Mutating a nanobody against a COQ10 START domain protein

The target was a coenzyme Q-binding COQ10 START domain-containing protein from Micromonosporaceae, with the sequence: MRTIQVAARTTLSADAAFDRIKRLEDEWTLPFRGGSIHWRQRSEQAPTERRVSFTQTTGDFRSLSGAWRAMPTSEGCEVLVDLTYDVGVPIYDRILDPLIERVLARAVRTTVAGF

The starting binder was a nanobody of 117 residues: QVQLVESGGGLVQAGDSLRLSCAASGRISDDFVLGWFRQAPGKERERVASIHWGSGSTDYADSVKGRFTISRDNAKRTLYLQMNTLKPEDTAVYYCAAAHFGPFKYWGQGTQVTVSS

A model of the two together, with the target as the first chain:
């Protein structure tokens, strides 16, 4: 089981960033060379915290959960995502964990850049 | 950025075959995953098949394995779904979708496939 945090900045206000986060699609993929990881997730909103938590309902991880948060800054907003995941294949965990961490972080940053 | 247009849907009888096409325009790099999703009335949308644009690696839902084949033509920027041995439970609106590291952000408008018994 691994936990990572990814932060990305945007010029959107925290309210506008939260609107984008709560509208994110439920179907996700992490493309690899030669393959991909897919999942579907369910989300729950906590609007007063500008927070959206999510959990994998179907997919390639043994487990995946996390939360998005939008926090105001003087220049817009910082989006923080924490993720906790388990690949579920112990031999491959040692080899794949650094790669999966990088692709998850890229997916978060790419998503925020597209707001 | 990326535009997707489906075609090839229609009304067919159980046991028939049908081929769906999805014309893609805009920037699609080797890192993209394209796929077909479907949604029947009163049901949640489900992934049918996906393909890694660069490598051609495919993945299928269990319900369509052996009957459906996803493919792509990089030169024509077109995604295909060959649907064989169609069943009434395959009746749905079929969507072409694309993702680049994360959510499937790009979706077509859908094409109706109706399979009568």
């Amino acid at each position: 089981m691994r936990t990572i945090q990814v932060a990305a900045r945007t010029t959107l206000s925290a309210d506008a960033a939260f609107d984008r986060i709560k509208r994110l699609e439920d179907e996700w993929t992490l493309p690899f060379r030669g393959g991909s990881i897919h999942w579907r997730q369910r989300s729950e909103q906590a609007p007063t915290e500008r927070r959206v938590s999510f959990t994998q309902t179907t997919g390639d991880f043994r487990s995946l959960s996390g939360a998005w948060r939008a926090m105001p800054t003087s220049e817009g907003c910082e989006v923080l995502v924490d993720l906790t995941y388990d690949v579920g294949v112990p031999i491959y965990d040692r080899i794949l964990d650094p790669l999966i961490e990088r692709v998850l972080a890229r997916a978060v940053r790419t998503t925020v850049a597209g707001f | 950025q990326v535009q997707l247009v489906e075609s090839g849907g229609g009304l067919v009888q159980a046991g028939d075959s049908l081929r769906l096409s999805c014309a893609a325009s805009g920037r699609i790099s080797d890192d993209f995953v394209l796929g077909w999703f479907r949604q029947a009335p009163g049901k949640e949308r489900e992934r049918v098949a996906s393909i890694h644009w660069g490598s051609g690696s495919t993945d299928y839902a269990d319900s369509v394995k052996g009957r459906f084949t996803i493919s792509r033509d990089n030169a024509k920027r077109t995604l295909y779904l060959q649907m064989n041995t169609l069943k009434p439970e395959d009746t749905a609106v079929y969507y072409c979708a694309a993702a680049h590291f994360g959510p499937f952000k790009y979706w077509g408008q859908g094409t109706q496939v109706t399979v009568s018994s």

The site on the target comprised the strand residues Glu27 to Pro31, Gly35, Ser36, His38 and Arg40, the loop residues Leu24, Glu25 and Gly34, and a helical surface running from Val103 to Gly114. Residues are numbered sequentially along each chain, not by an antibody scheme. Every structure and outcome described here was computed, and none was measured.

With Val33Tyr, in the binder's CDR1, predicted binding weakened. Valine had packed against target Thr29 and Pro31. Tyrosine kept those contacts, reached target Ser36 and hydrogen-bonded to the backbone of Gly35. However, binder Glu44 lost its salt bridge to target Arg40, and binder His52 left target Pro31. The larger ring may have made room for itself at the expense of other contacts, and valine was retained.

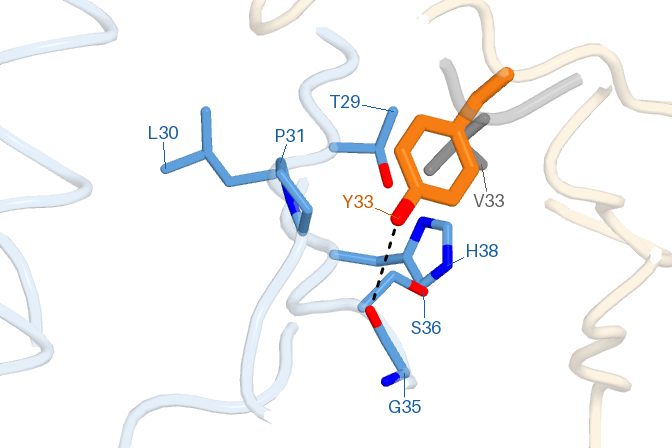
Val33Tyr near target Thr29, Pro31, Gly35 and Ser36, with the old side chain in gray, the new one in orange and target residues in blue. Here and below, any dashes link polar atoms that lie close in one sampled model; the discussion ignores those that don't recur across predictions.

With the running best as the baseline, Ser50Asn in CDR2 kept predicted affinity about level. Serine's hydrogen bond to target His38 was replaced by one from asparagine to target Ser36, while binder Asp59 came close to the like charge of target Asp60. Trading one polar partner for another apparently brought no net gain, so serine stayed.

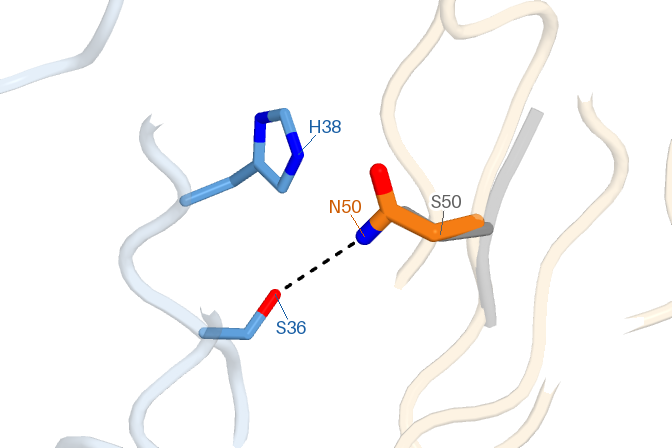
Ser50Asn with target Ser36 and His38.

Introducing Phe104Tyr into CDR3 increased the binder's predicted affinity. Both residues made a backbone-to-backbone hydrogen bond with target Glu27 and packed against Glu27, Trp28 and Thr29. The added hydroxyl may have suited this partly polar strand surface, but it formed no new bond, and the contacts did not explain the gain. This variant became the running best.

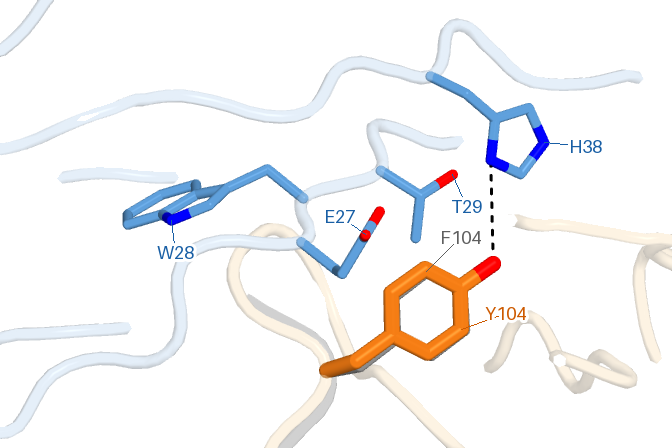
Phe104Tyr with target Glu27, Trp28, Thr29 and His38.

Computed binding after Tyr104Gly, at the same position, was far worse than that of the running best. The variant could not be placed on the target with any confidence, so its contacts were unknown. Glycine removed the ring that had covered target Glu27 to Thr29, and probably also loosened the backbone that paired with Glu27. Tyrosine was kept.

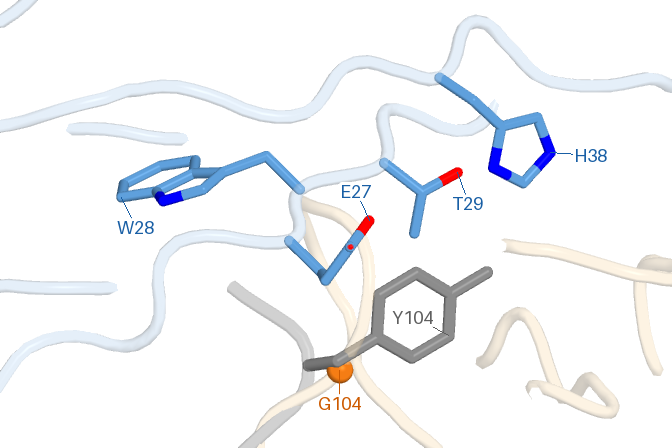
Tyr104Gly laid onto the earlier design's pose, with target Glu27, Trp28 and Thr29.

In silico, the affinity of the CDR2 variant His52Asn improved over the running best. Histidine had rested against target Pro31, whereas asparagine hydrogen-bonded to the backbone of target Gly35. A glycine leaves its backbone accessible, and a short amide seemed well suited to reach it. The mutation was carried forward alongside Phe104Tyr, and the following steps started from this double mutant.

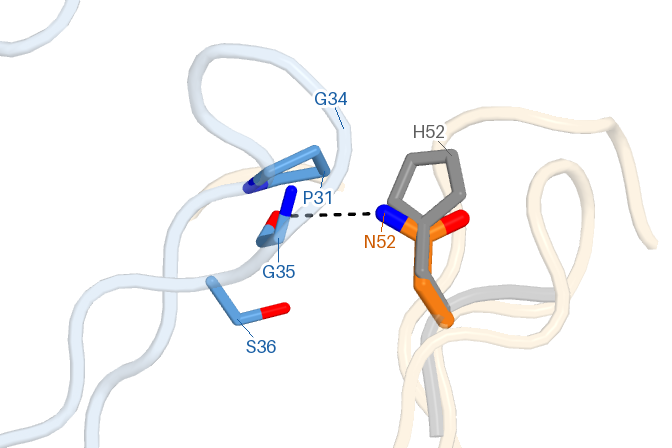
His52Asn with target Pro31, Gly34, Gly35 and Ser36.

With Ser50Pro, modelled binding weakened. Proline still touched target His38 but could not replace serine's hydrogen bond, and a new contact between binder Phe101 and target Thr110 did not compensate. Since asparagine had been tolerated here, the position seemed to favor a hydrogen-bonding side chain, although proline may also have strained the binder's backbone. Serine again stayed.

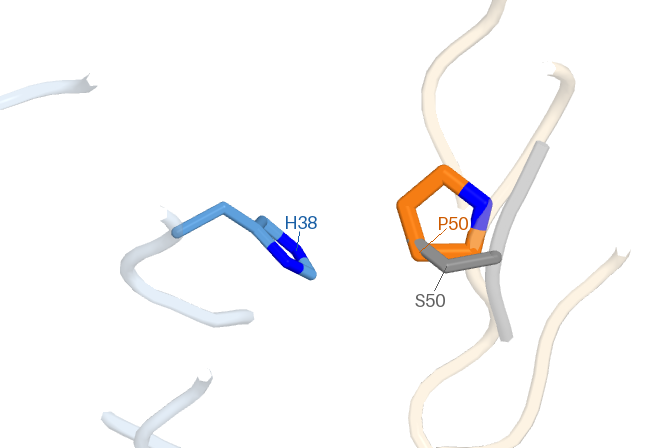
Ser50Pro with target His38.

Against the running best, His100Tyr in CDR3 left predicted affinity near baseline. Histidine had only grazed Thr110 on the target helix. Tyrosine packed against it and hydrogen-bonded to target Arg106, and binder Phe101 also reached Thr110. Meanwhile Phe101 lost target Val103, and binder Ser55 no longer lay against target Gly34. Gains and losses apparently cancelled, and the mutation was not adopted.

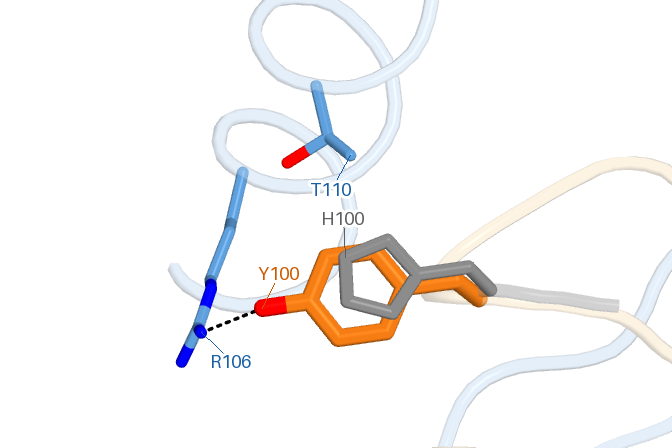
His100Tyr with target Arg106 and Thr110.

Introducing Asp30Ser into CDR1 left the expected affinity essentially unchanged. Neither residue made a persistent contact with the target, which probably explained why the loss of a charge mattered so little. Elsewhere, binder Arg45 was no longer close to the like-charged target Arg40, with no evident benefit. Aspartate remained.

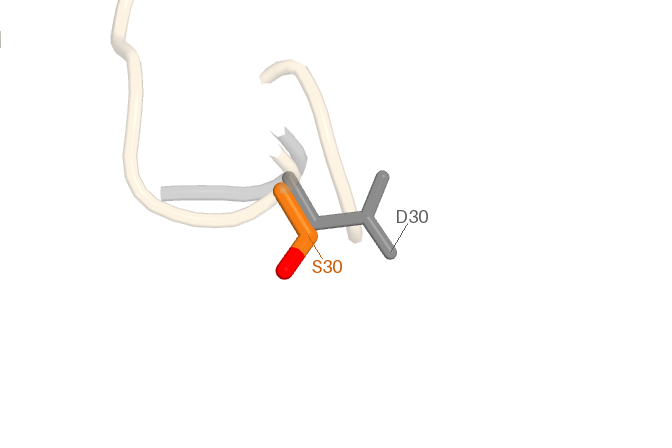
Asp30Ser, with no target residue close enough to be drawn.

Predicted binding after Phe101Ile in CDR3 was on par with that of the running best. Phenylalanine had bridged target Leu30 and Pro31 and the helix residues Val103, Arg106 and Ala107. The smaller isoleucine kept only Pro31, Arg106 and Ala107. In addition, binder Val33 lost target Pro31, and binder Trp107 lost target Glu25. A branched hydrophobic side chain thus seemed sufficient in this patch, but it offered no advantage and was not kept.

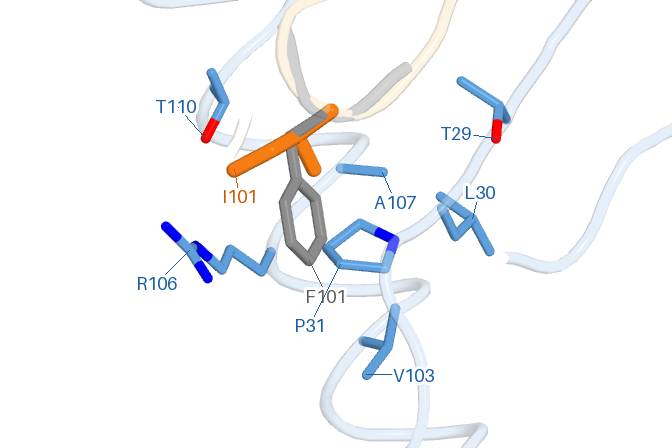
Phe101Ile with target Leu30, Pro31, Val103, Arg106 and Ala107.

The computed affinity of the Gly102Thr variant, also in CDR3, declined sharply relative to the running best. Glycine had paired its backbone with that of target Thr29. Threonine packed against target Trp28, Leu30 and Ala107, but the backbone hydrogen bond disappeared, as did the contact between binder Trp107 and target Glu25. The branched side chain probably kept the loop from lying closely along the strand, a cost that the added packing could not repay. Glycine was retained.

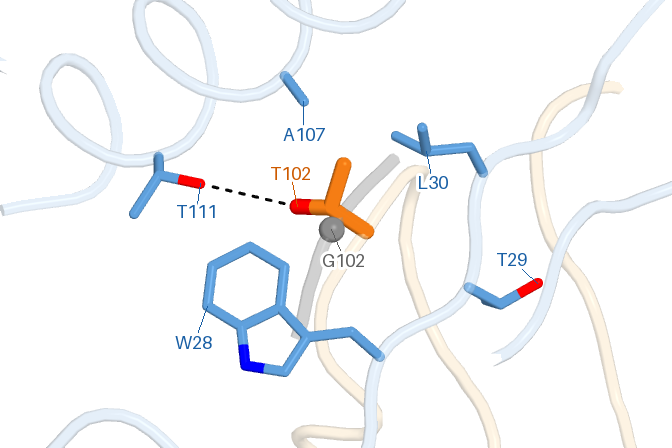
Gly102Thr with target Trp28, Thr29, Leu30 and Ala107.

With Leu34Phe in CDR1, predicted binding held steady. Neither side chain engaged the target consistently, and the only difference was that binder Arg45 again moved apart from target Arg40. Extra hydrophobic bulk presumably had little to offer where it did not face the target, and leucine stayed.

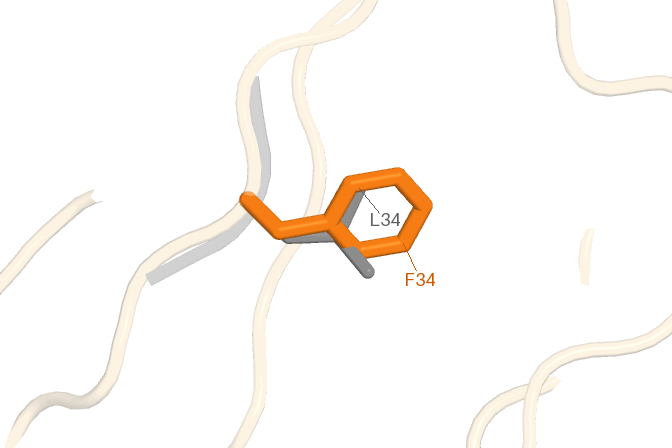
Leu34Phe, with no target residue near enough to be shown.

Measured against the running best in the model, Asp31Gln in CDR1 kept predicted affinity at about baseline. Aspartate's salt bridge with target Arg106 became a neutral hydrogen bond to the same residue. Binder Phe101 gained target Thr110, and binder Arg45 no longer approached target Arg40. A polar partner for Arg106 appeared to serve about as well as a charged one, and aspartate was left in place.

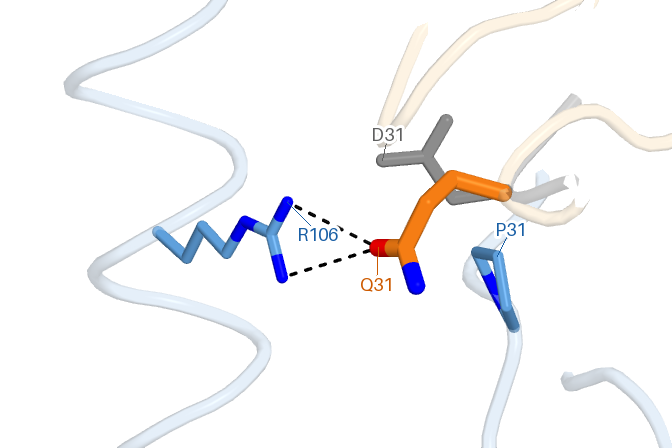
Asp31Gln with target Pro31 and Arg106.

Introducing Val33Ser into the binder decreased its predicted affinity. Where valine had packed against target Thr29 and Pro31, serine only brushed Thr29. Binder Asn52 and Ser55 also lost their hydrogen bonds to the backbone of target Gly35 and Gly34, although binder Asp59 gained one to target His38. With tyrosine also having fared worse, the position seemed to call for a compact nonpolar side chain that left the neighboring CDR2 contacts undisturbed. Valine remained.

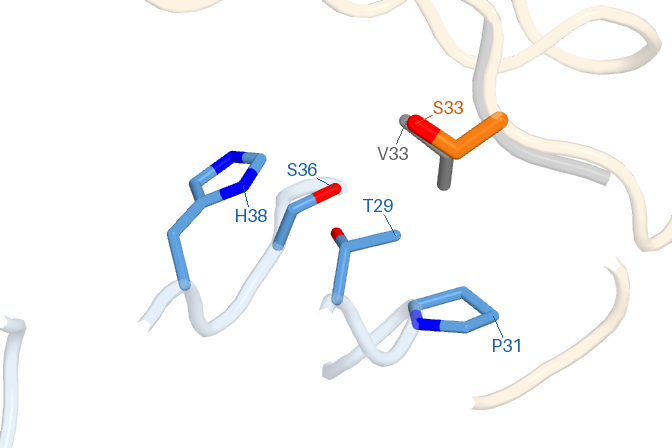
Val33Ser with target Thr29, Pro31, Ser36 and His38.

Modelled binding after Tyr104Asn was far worse than that of the running best. Asparagine preserved the backbone bond and packing with target Glu27 and added hydrogen bonds to Thr29, while binder Asn52 picked up target Gly34. The packing against Trp28 and Thr29, however, was gone. Taken with the phenylalanine and glycine variants, this suggested that the strand needed the broad face of an aromatic ring, for which polar bonds were no substitute. Tyrosine stayed.

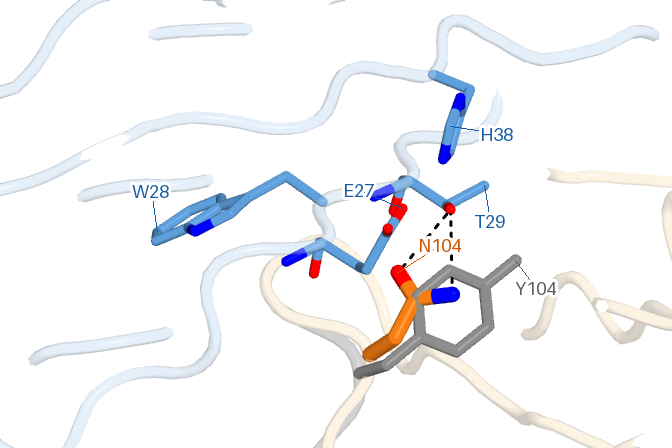
Tyr104Asn with target Glu27, Trp28 and Thr29.

In silico, the affinity of the CDR3 variant Lys105Tyr fell far below that of the running best. Lysine had hydrogen-bonded to the backbone of Gly114, at the end of the target helix, whereas tyrosine packed against target Leu24 instead. The C-terminal end of a helix exposes carbonyl oxygens that suit a positively charged donor, which may explain why a ring was a poor exchange. Lysine was kept.

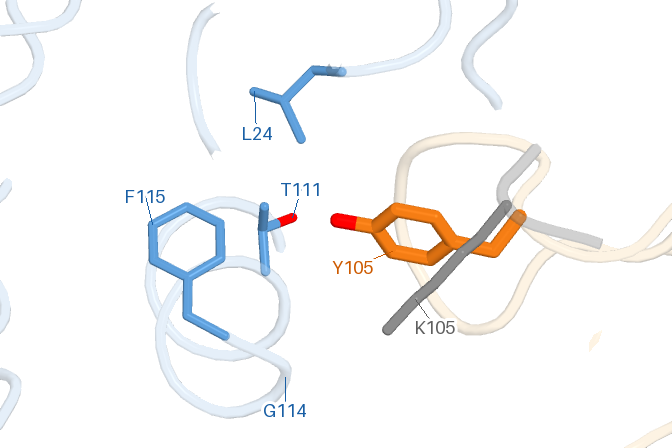
Lys105Tyr with target Leu24, Thr111, Gly114 and Phe115.

With Phe101Tyr, expected binding held steady. Tyrosine kept phenylalanine's packing against target Pro31, Val103 and Arg106, gave up Leu30 and Ala107, reached Thr110 and hydrogen-bonded to Arg106. As with isoleucine, the details shifted while Pro31 and Arg106 stayed covered, suggesting a forgiving patch that accepted several sizeable, largely nonpolar side chains. Phenylalanine remained.

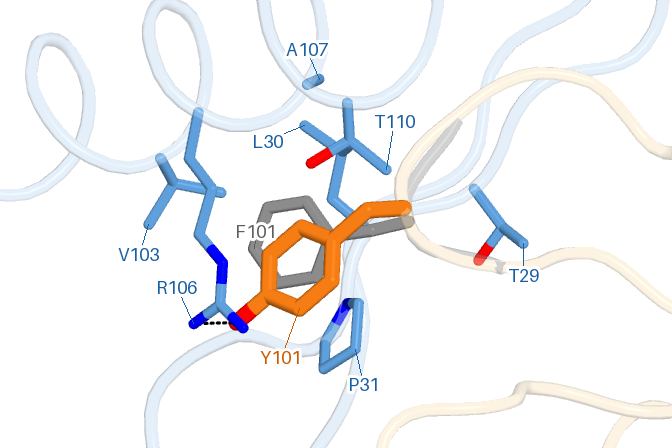
Phe101Tyr with target Pro31, Val103, Arg106 and Thr110.

With the running best as the baseline, Pro103Phe in CDR3 greatly lowered predicted affinity. Proline had packed against target Trp28. The variant was modelled in a different pose, with phenylalanine against target Phe32, Ile37, Asp60, Phe61, Val87 and Ile100, so these contacts were not additions to the original interface. Proline had probably both fitted the space beside Trp28 and held the loop in shape, and it was retained.

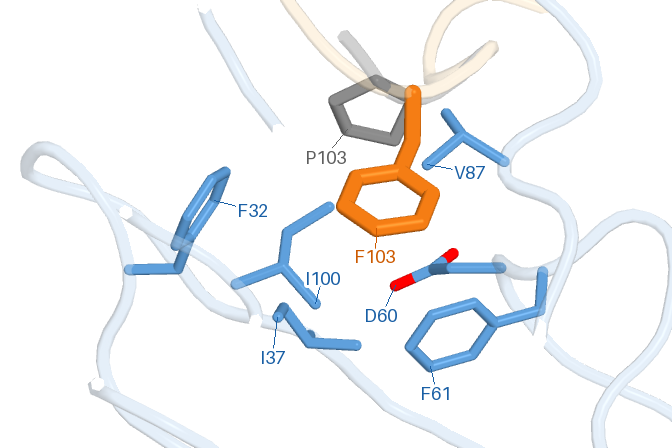
Pro103Phe, with the old binder laid onto the new pose, among target Phe32, Ile37, Asp60, Phe61, Val87 and Ile100.

The best design overall was His52Asn/Phe104Tyr. Its interface was modelled with confidence, and its predicted binding was far better than that of the starting nanobody. Its sequence was: QVQLVESGGGLVQAGDSLRLSCAASGRISDDFVLGWFRQAPGKERERVASINWGSGSTDYADSVKGRFTISRDNAKRTLYLQMNTLKPEDTAVYYCAAAHFGPYKYWGQGTQVTVSS

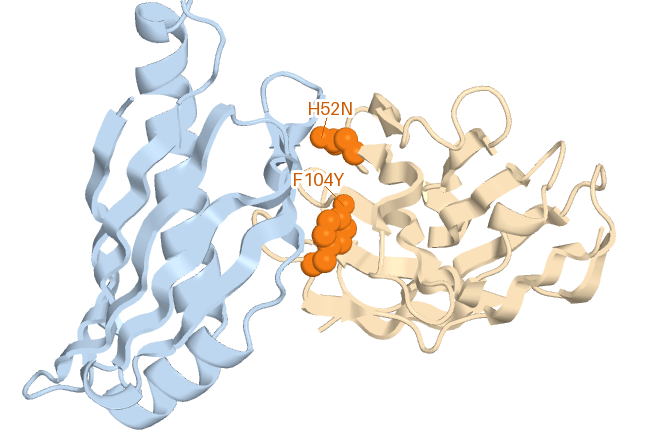
The whole final complex, with the target in pale blue, the binder in pale orange and the side chains that differ from the start as orange spheres.

The predictions favored, above all, a CDR3 lying closely along the target strand from Glu27 to Thr29. In the binder this meant glycine at 102 for backbone pairing, proline at 103 against target Trp28, an aromatic ring at 104, preferably tyrosine, and lysine at 105 reaching the end of the target helix. Around this core they favored compact, nonpolar valine at 33, a small hydrogen-bonding residue at 50, and asparagine at 52 facing the backbone of target Gly35. Binder position 101 accepted phenylalanine, isoleucine or tyrosine, and position 31 accepted a charged or neutral partner for target Arg106, while the mutations at 30, 34 and 100 made little difference. Framework Phe37, Arg45, Arg47 and Trp107 also contacted the target but were not varied. The changes to avoid, by these predictions, were added bulk at 102 or 103, loss of the ring at 104, a ring in place of Lys105, proline at 50, and a much larger or a small polar residue at 33, even where they brought new contacts.